The target was a bacterial N-acetyltransferase.

Target sequence: MNIELIEDNHNAVFSELISGLKRHRTEHMGPEEPLPLGLTIKDTQDKVIGGIGGRTIYRNWLIEVLWIDDSLRGQGYGRKLIEQAEELAKQRGCVVAQLDTLEFQAADFYQKMGFEVVGTVPAFEGSPARYFMLKHF

Starting minibinder: SEEEEEEEVLKQAKKAIKSMAKIFDIKGKAKIKKEGKNKYSAEYESNGLQYLLTVSPKSASLTIRPA

Backbone model:
């Protein structure tokens, strides 16, 4: 048995660790795997200019990224992306959505969308607070 | 059967496309086209814009371009 620092190939080694975690999850919770859920908005050149991405598992919708290009801001596209992805998540049987965001990001936006803060990592020098948020459907 | 699975996927795709059109305020009528296994699309033209909605069980896409 050797204990070693990972010096390179982090992605490959992390994939092996994730595979082990997946086997443990399957043994404990059954065969359900995370199912990708994403929506994109594209311009005329097929370039992605906005979107929402995440996964569904165990009746949870995990929101991992929401991004809107500056040219689309202020037009309600963030709300519309969440609303449509929520409908897709509900169709899969999801009953909650969850995410985390930094204090200076869109925490207020998510609260207006019906998310509640359920946990906080407090701010400290050089680091904003991080909010963990939950929405019940 | 494969036919029953395909019909159910088509039904879900129609529902998702209708929901997207409503949420994104896309007016008009469109025919649903099959783009491949479990993948469907609809194209709308409204208010000088062309909208392409593409859906599958895992994802959806909205493309907006000038008409």

All structures and outcomes described here were computed, not measured.

The first round put leucine in place of the binder's Phe24 and aspartate in place of Ala60. Phe24, on helix 1, had rested against target Tyr77, Lys80, Leu81 and Gln84, while Ala60, on strand 4, shared backbone hydrogen bonds with target Gly38 and Thr40. Predicted affinity went down, so the starting design remained the reference, the best so far. The variant could not be placed reliably, and either the lost ring or a charge beside the paired strands might have been responsible.

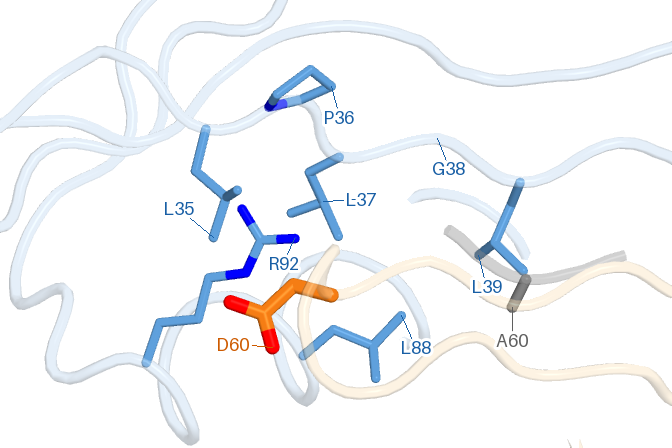
Aspartate (orange) in place of Ala60 (gray), overlaid on the earlier pose, with target residues including Gly38, Leu39 and Leu88 in blue. Dashes in these pictures mark polar contacts in a single prediction; the discussion ignores those that don't recur across predictions.

Next came arginine in place of Met20, a helix residue touching target Leu39 and Gln84. This made modelled binding weaker. No dependable pose emerged, perhaps because a charged group was poorly suited to the hydrophobic surface at Leu39.

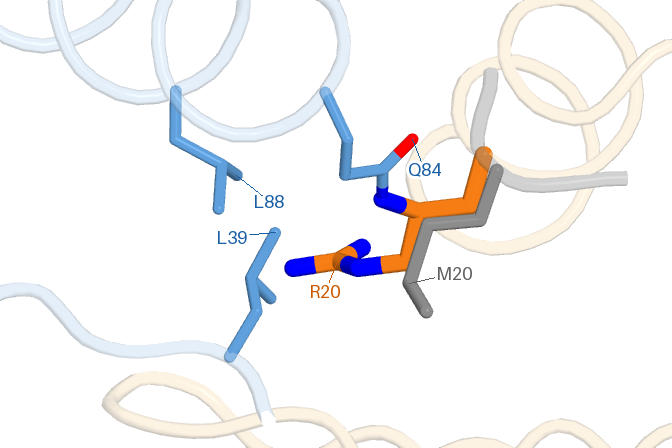
Arginine in place of Met20, with target Leu39, Gln84 and Leu88.

Round three put tyrosine in place of Asp25, threonine in place of Ala60 and tryptophan in place of Thr63. Asp25, in a loop, had formed a salt bridge with target Lys80, and Thr63, on strand 4, lay against target Lys42. The predicted effect on affinity was detrimental. With the binding geometry uncertain, no single substitution could be blamed.

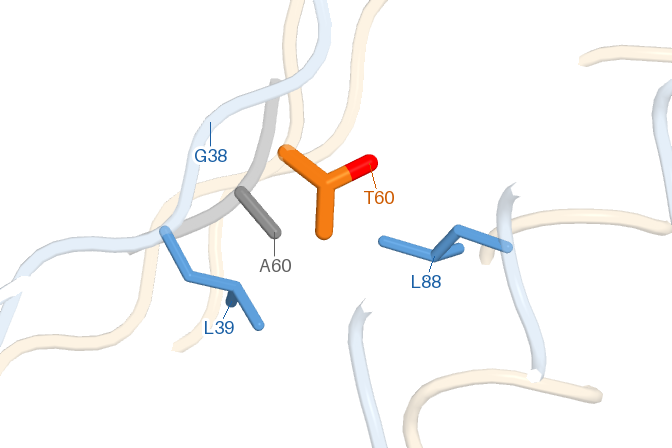
Threonine in place of Ala60, overlaid on the earlier pose, with target Gly38, Leu39 and Leu88.

Glycine in place of Asp25 was then combined with alanine in place of Leu62, whose backbone paired with target Thr40 and Lys42. Incorporating both was expected to reduce affinity. The complex was again poorly defined; losing the salt bridge or the leucine's bulk could each have mattered.

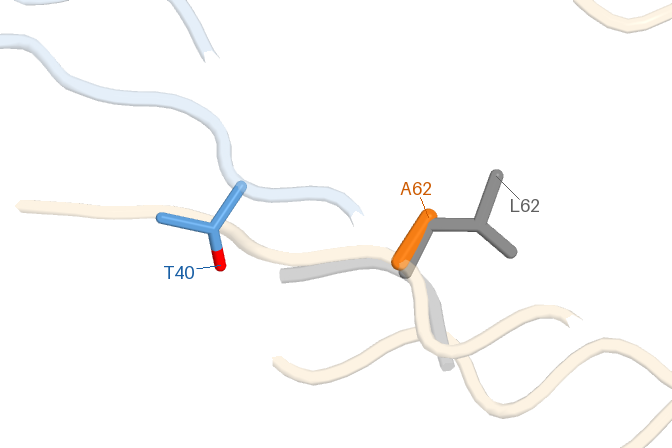
Alanine in place of Leu62, with target Thr40.

Round five put serine in place of Ala16, which grazed target Gln84 and Leu88 from helix 1, along with tryptophan in place of Asp25 and glutamine in place of Thr63. Computed binding was worse, and there was no trustworthy pose to explain why.

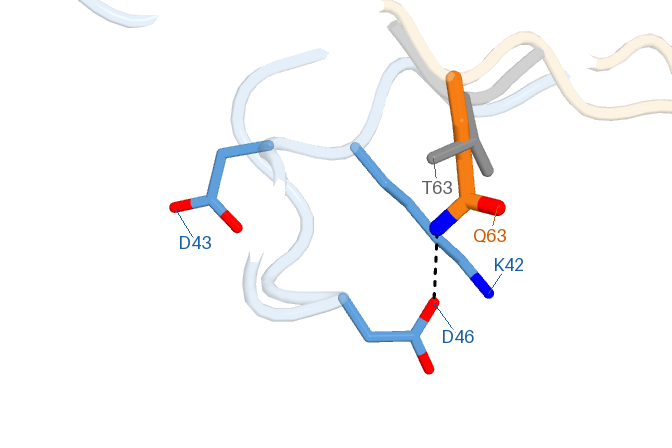
Glutamine in place of Thr63, with target Lys42, Asp43 and Asp46.

Lysine in place of Arg65 changed a loop residue lying against target Thr44. Predicted affinity stayed about the same, and arginine was retained. Lysine preserved both the charge and the contact, which probably made the two interchangeable.

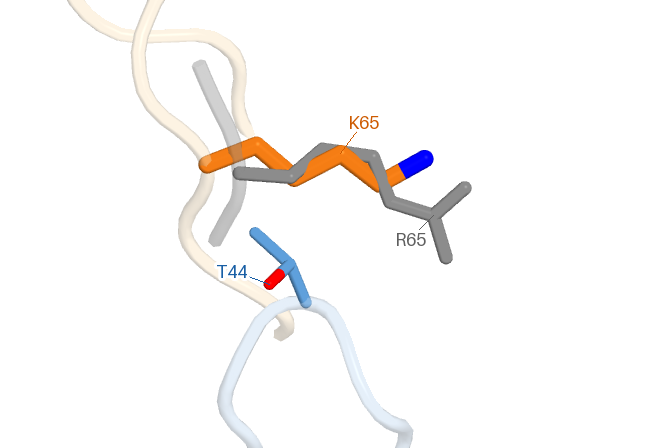
Lysine in place of Arg65, with target Thr44.

Glutamine in place of Thr63, beside target Lys42, then returned alone. It made modelled binding no appreciably stronger or weaker and was not kept. Glutamine still touched Lys42 and added a hydrogen bond to the backbone of target Asp43, perhaps merely replacing one to water. Round five's loss therefore probably involved its other substitutions.

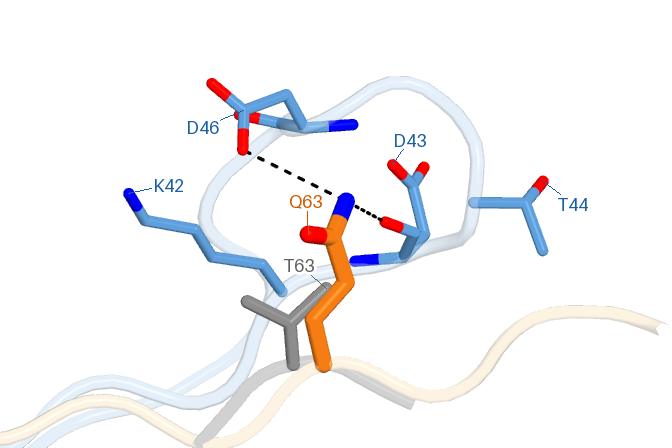
Glutamine in place of Thr63, with target Lys42, Asp43, Thr44 and Asp46.

Round eight put tyrosine in place of Lys58 and glycine in place of Ser59, in the loop before strand 4. Lys58 had touched target Leu35 and hydrogen-bonded through its backbone to target Arg92; Ser59 only brushed target Gly38. The predicted effect was beneficial, and the variant became the reference. Tyr58 kept the Leu35 contact and exchanged the Arg92 bond for backbone pairing with Gly38, while Gly59 skimmed target Leu37 and Gly38. Together they may have let the strand pairing extend into the loop.

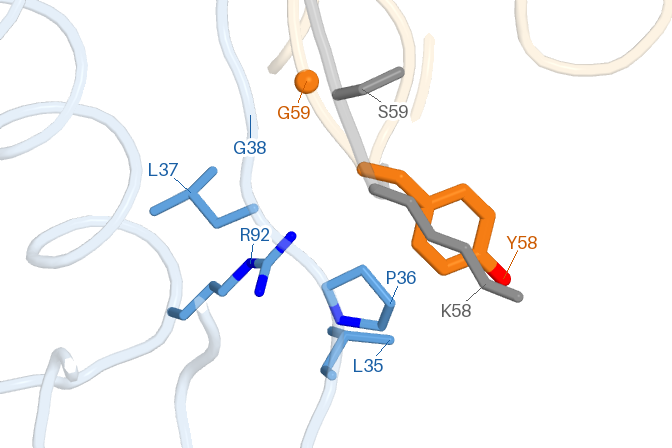
Tyrosine in place of Lys58 and glycine in place of Ser59, with target Leu35 through Gly38 and Arg92.

Next were valine in place of Pro57, glutamine in place of Ala60 and arginine in place of Pro66. The Pro57 backbone had hydrogen-bonded to target Arg92, and Pro66 scarcely reached target Thr44. Incorporating them reduced computed affinity. Gln60 kept its pairing, touched target Leu88 and hydrogen-bonded to target Gln84, but Val57 lost the Arg92 bond and Arg66 remained peripheral. A loosened loop or crowding at position 60 may have outweighed the added contacts.

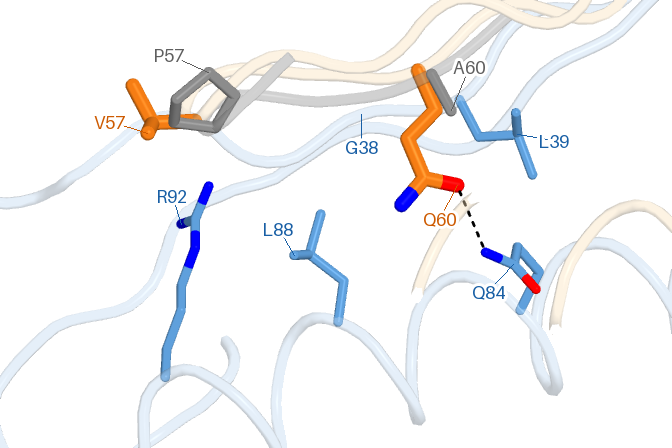
Glutamine in place of Ala60 and valine in place of Pro57, with target Gln84, Leu88 and Arg92.

Round ten tested threonine in place of Ile23, which lay across Lys80, Glu83 and Gln84 on the target's helix. Predicted binding was worse. Threonine gained a hydrogen bond to Gln84 but lost Glu83, suggesting that covering the aliphatic stems of these polar residues was worth more.

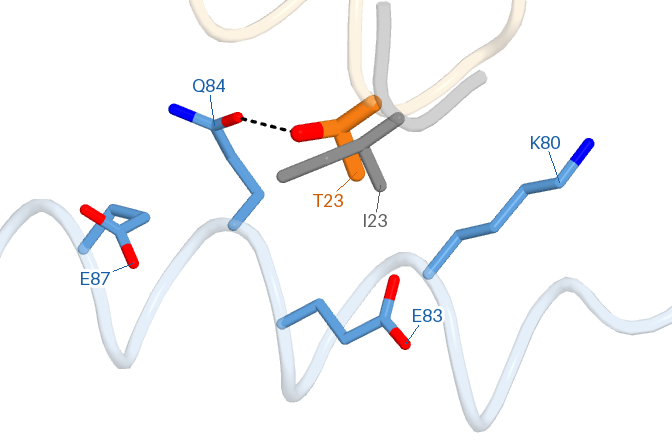
Threonine in place of Ile23, with target Lys80, Glu83, Gln84 and Glu87.

Threonine then went in place of Ala16, which had only glancing contact with target Gln84, Leu88 and Gln91. Predicted affinity went up, giving a new reference. Thr16 settled against Leu88, its methyl group plausibly filling space that alanine had left open.

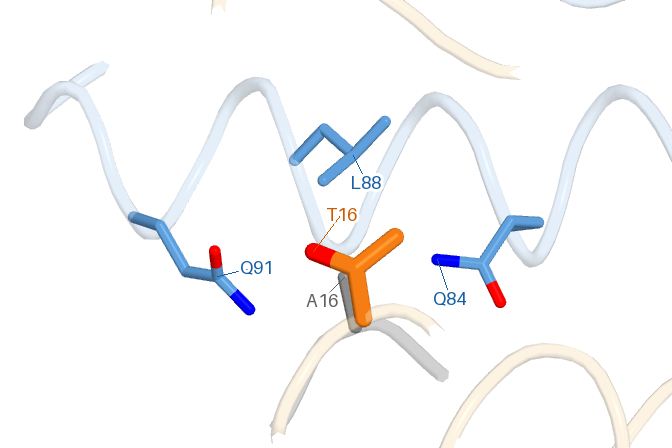
Threonine in place of Ala16, with target Gln84, Leu88 and Gln91.

Alanine in place of Ile64 shortened a strand residue whose backbone paired with target Lys42. It made modelled binding weaker. The pairing disappeared, as did the contacts of binder Phe24 with target Leu81 and binder Thr63 with Lys42. The larger side chain apparently helped seat both strand and helix.

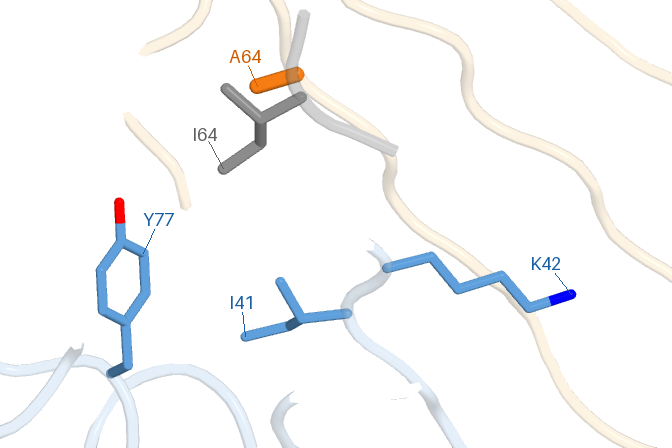
Alanine in place of Ile64, with target Ile41, Lys42 and Tyr77.

Round thirteen put alanine in place of Gly36, on strand 1, which had no persistent target contact. Essentially no effect on affinity was predicted, and the reference stood. Alanine likewise stayed out of the interface.

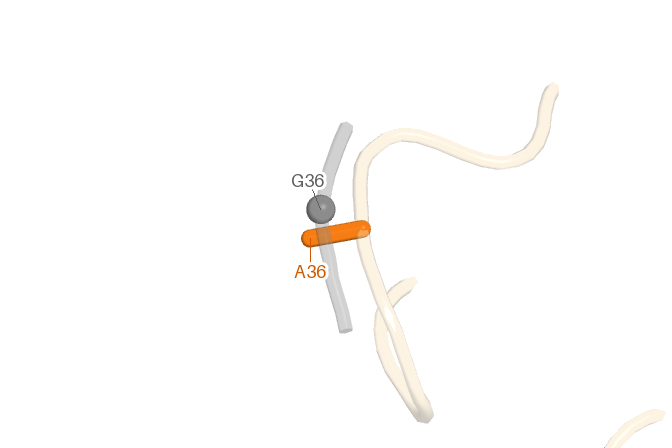
Alanine in place of Gly36, with no target residue nearby.

Histidine in place of Ile23 and methionine in place of Ile64 revisited the contacts with the target's helix and with its Lys42. Incorporating them was expected to reduce affinity. His23 traded target Lys80 for Glu87 and hydrogen-bonded to Gln84; Met64 kept its pairing and reached target Tyr77. Isoleucine's branched shape may have fitted better at either site.

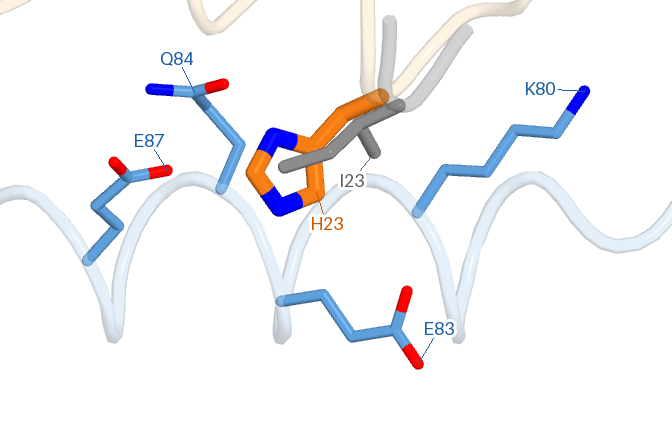
Histidine in place of Ile23, with target Lys80, Glu83, Gln84 and Glu87.

Round fifteen combined valine in place of Ile23, leucine in place of Tyr58, beside target Leu35, and isoleucine in place of the strand-paired Leu62. Computed binding was worse. Positions 58 and 62 kept their contacts, but Val23 retained only target Lys80, and binder Phe24 and Thr63 lost target Leu81 and Lys42, respectively. Reduced coverage at 23 was a plausible cause, though not an isolated one.

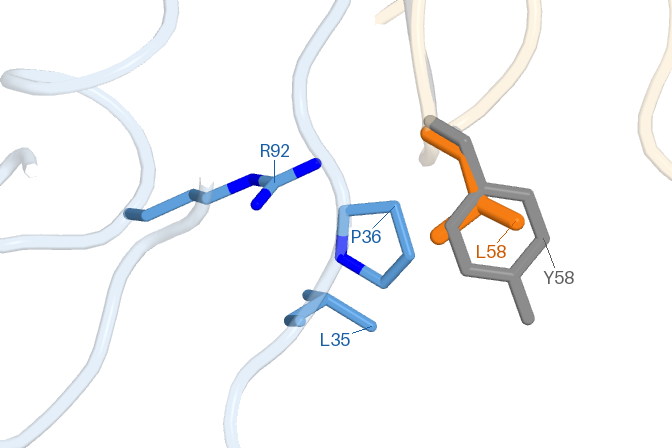
Leucine in place of Tyr58, with target Leu35, Pro36 and Arg92.

Then came asparagine in place of Gln12, isoleucine in place of Leu53 and glutamate in place of Arg65. Gln12 had grazed target Gln91 from helix 1, Leu53 sat off the interface on strand 3, and Arg65 touched target Thr44. Predicted affinity rose, and all three entered the reference. Their own contacts were unchanged, but binder Ile64 now met target Tyr77, suggesting a subtle repositioning that could not be assigned to one substitution.

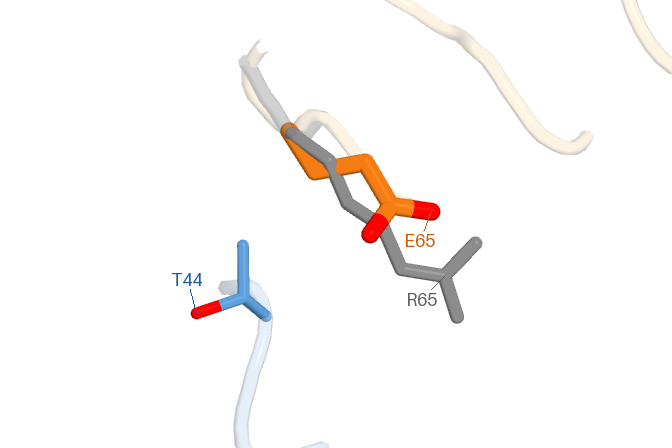
Glutamate in place of Arg65, with target Thr44.

Round seventeen put glycine in place of Ala60, still paired with target Gly38 and Thr40. This made modelled binding stronger and was carried forward. The pairing held, binder Ser19 gained a hydrogen bond to target Glu87, and binder Met20 regained its contact with target Leu39. Binder Ser61 now leaned against Thr40 instead of hydrogen-bonding to it. Removing the methyl may have allowed a closer approach, consistent with the losses in every variant carrying a larger residue here.

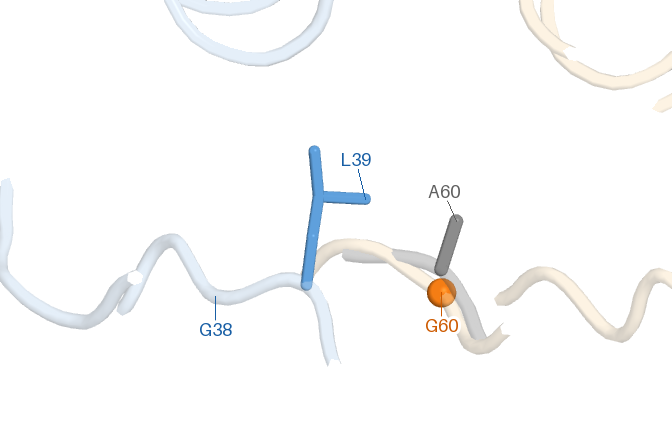
Glycine in place of Ala60, with target Gly38 and Leu39.

Glutamate in place of Lys31 reversed the charge of a loop residue with no lasting target contact. The predicted effect was negligible, and lysine stayed. Glutamate found no partner on the target either.

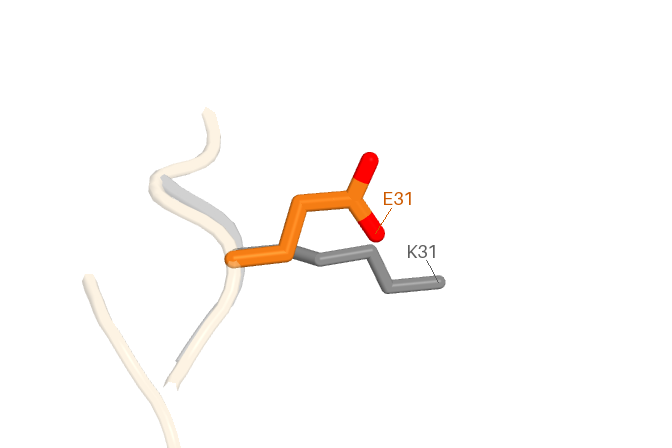
Glutamate in place of Lys31, with no target residue nearby.

Round nineteen combined alanine in place of Gly36, glutamine in place of Leu49 on strand 3, and threonine in place of Ser56 in a loop. None had steadily touched the target. Incorporating them boosted predicted affinity, and the variant became the reference. The new residues also lay outside the interface, so contacts did not explain the gain; an effect on the binder's own fold was possible.

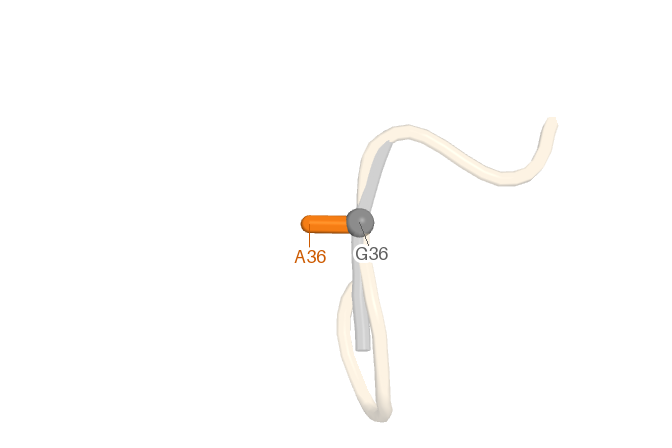
Alanine in place of Gly36, with no target residue close enough to draw.

That design was the best overall, with predicted binding far better than at the start: SEEEEEEEVLKNAKKTIKSMAKIFDIKGKAKIKKEAKNKYSAEYESNGQQYLITVTPYGGSLTIEPA

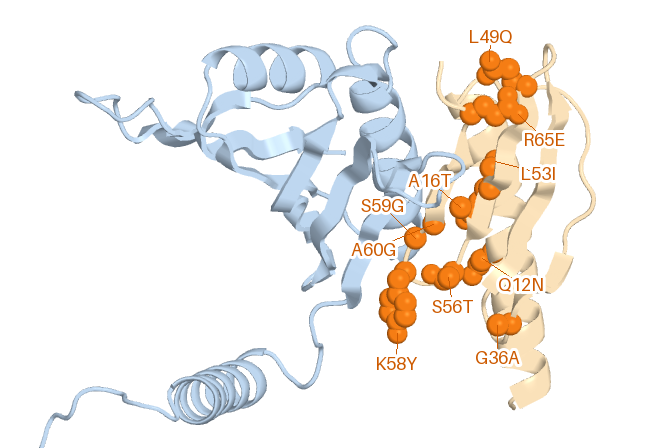
The final complex, with the target pale blue, the binder pale orange and side chains changed from the start as orange spheres.

Overall, the predictions favored a binder that paired a strand with the target's strand and laid a helix against its helix. Binder positions 58, 60, 62 and 64 supplied backbone bonds to target Gly38, Thr40 and Lys42. Position 60 did best as glycine, and 64 as isoleucine, which finally nestled against target Ile41 and Ile49. The preferred loop held Pro57, bonded to target Arg92, followed by tyrosine and glycine, with the tyrosine against target Leu35 and Pro36.

On the binder's helix, the predictions favored threonine at 16 against target Leu88 and serine at 19 hydrogen-bonding to target Gln84 and Glu87. Beyond these, they favored hydrophobic bulk: Met20 against target Leu39, Ile23 across target Lys80, Glu83 and Gln84, and Phe24 against target Tyr77 and Leu81. They disfavored arginine at 20, smaller or more polar residues at 23 and truncation at 64. Enlarging position 60 or replacing Asp25 or Leu62 also looked unfavorable, although these were only tried alongside other substitutions. An extra side-chain hydrogen bond was not in itself enough to improve predicted binding.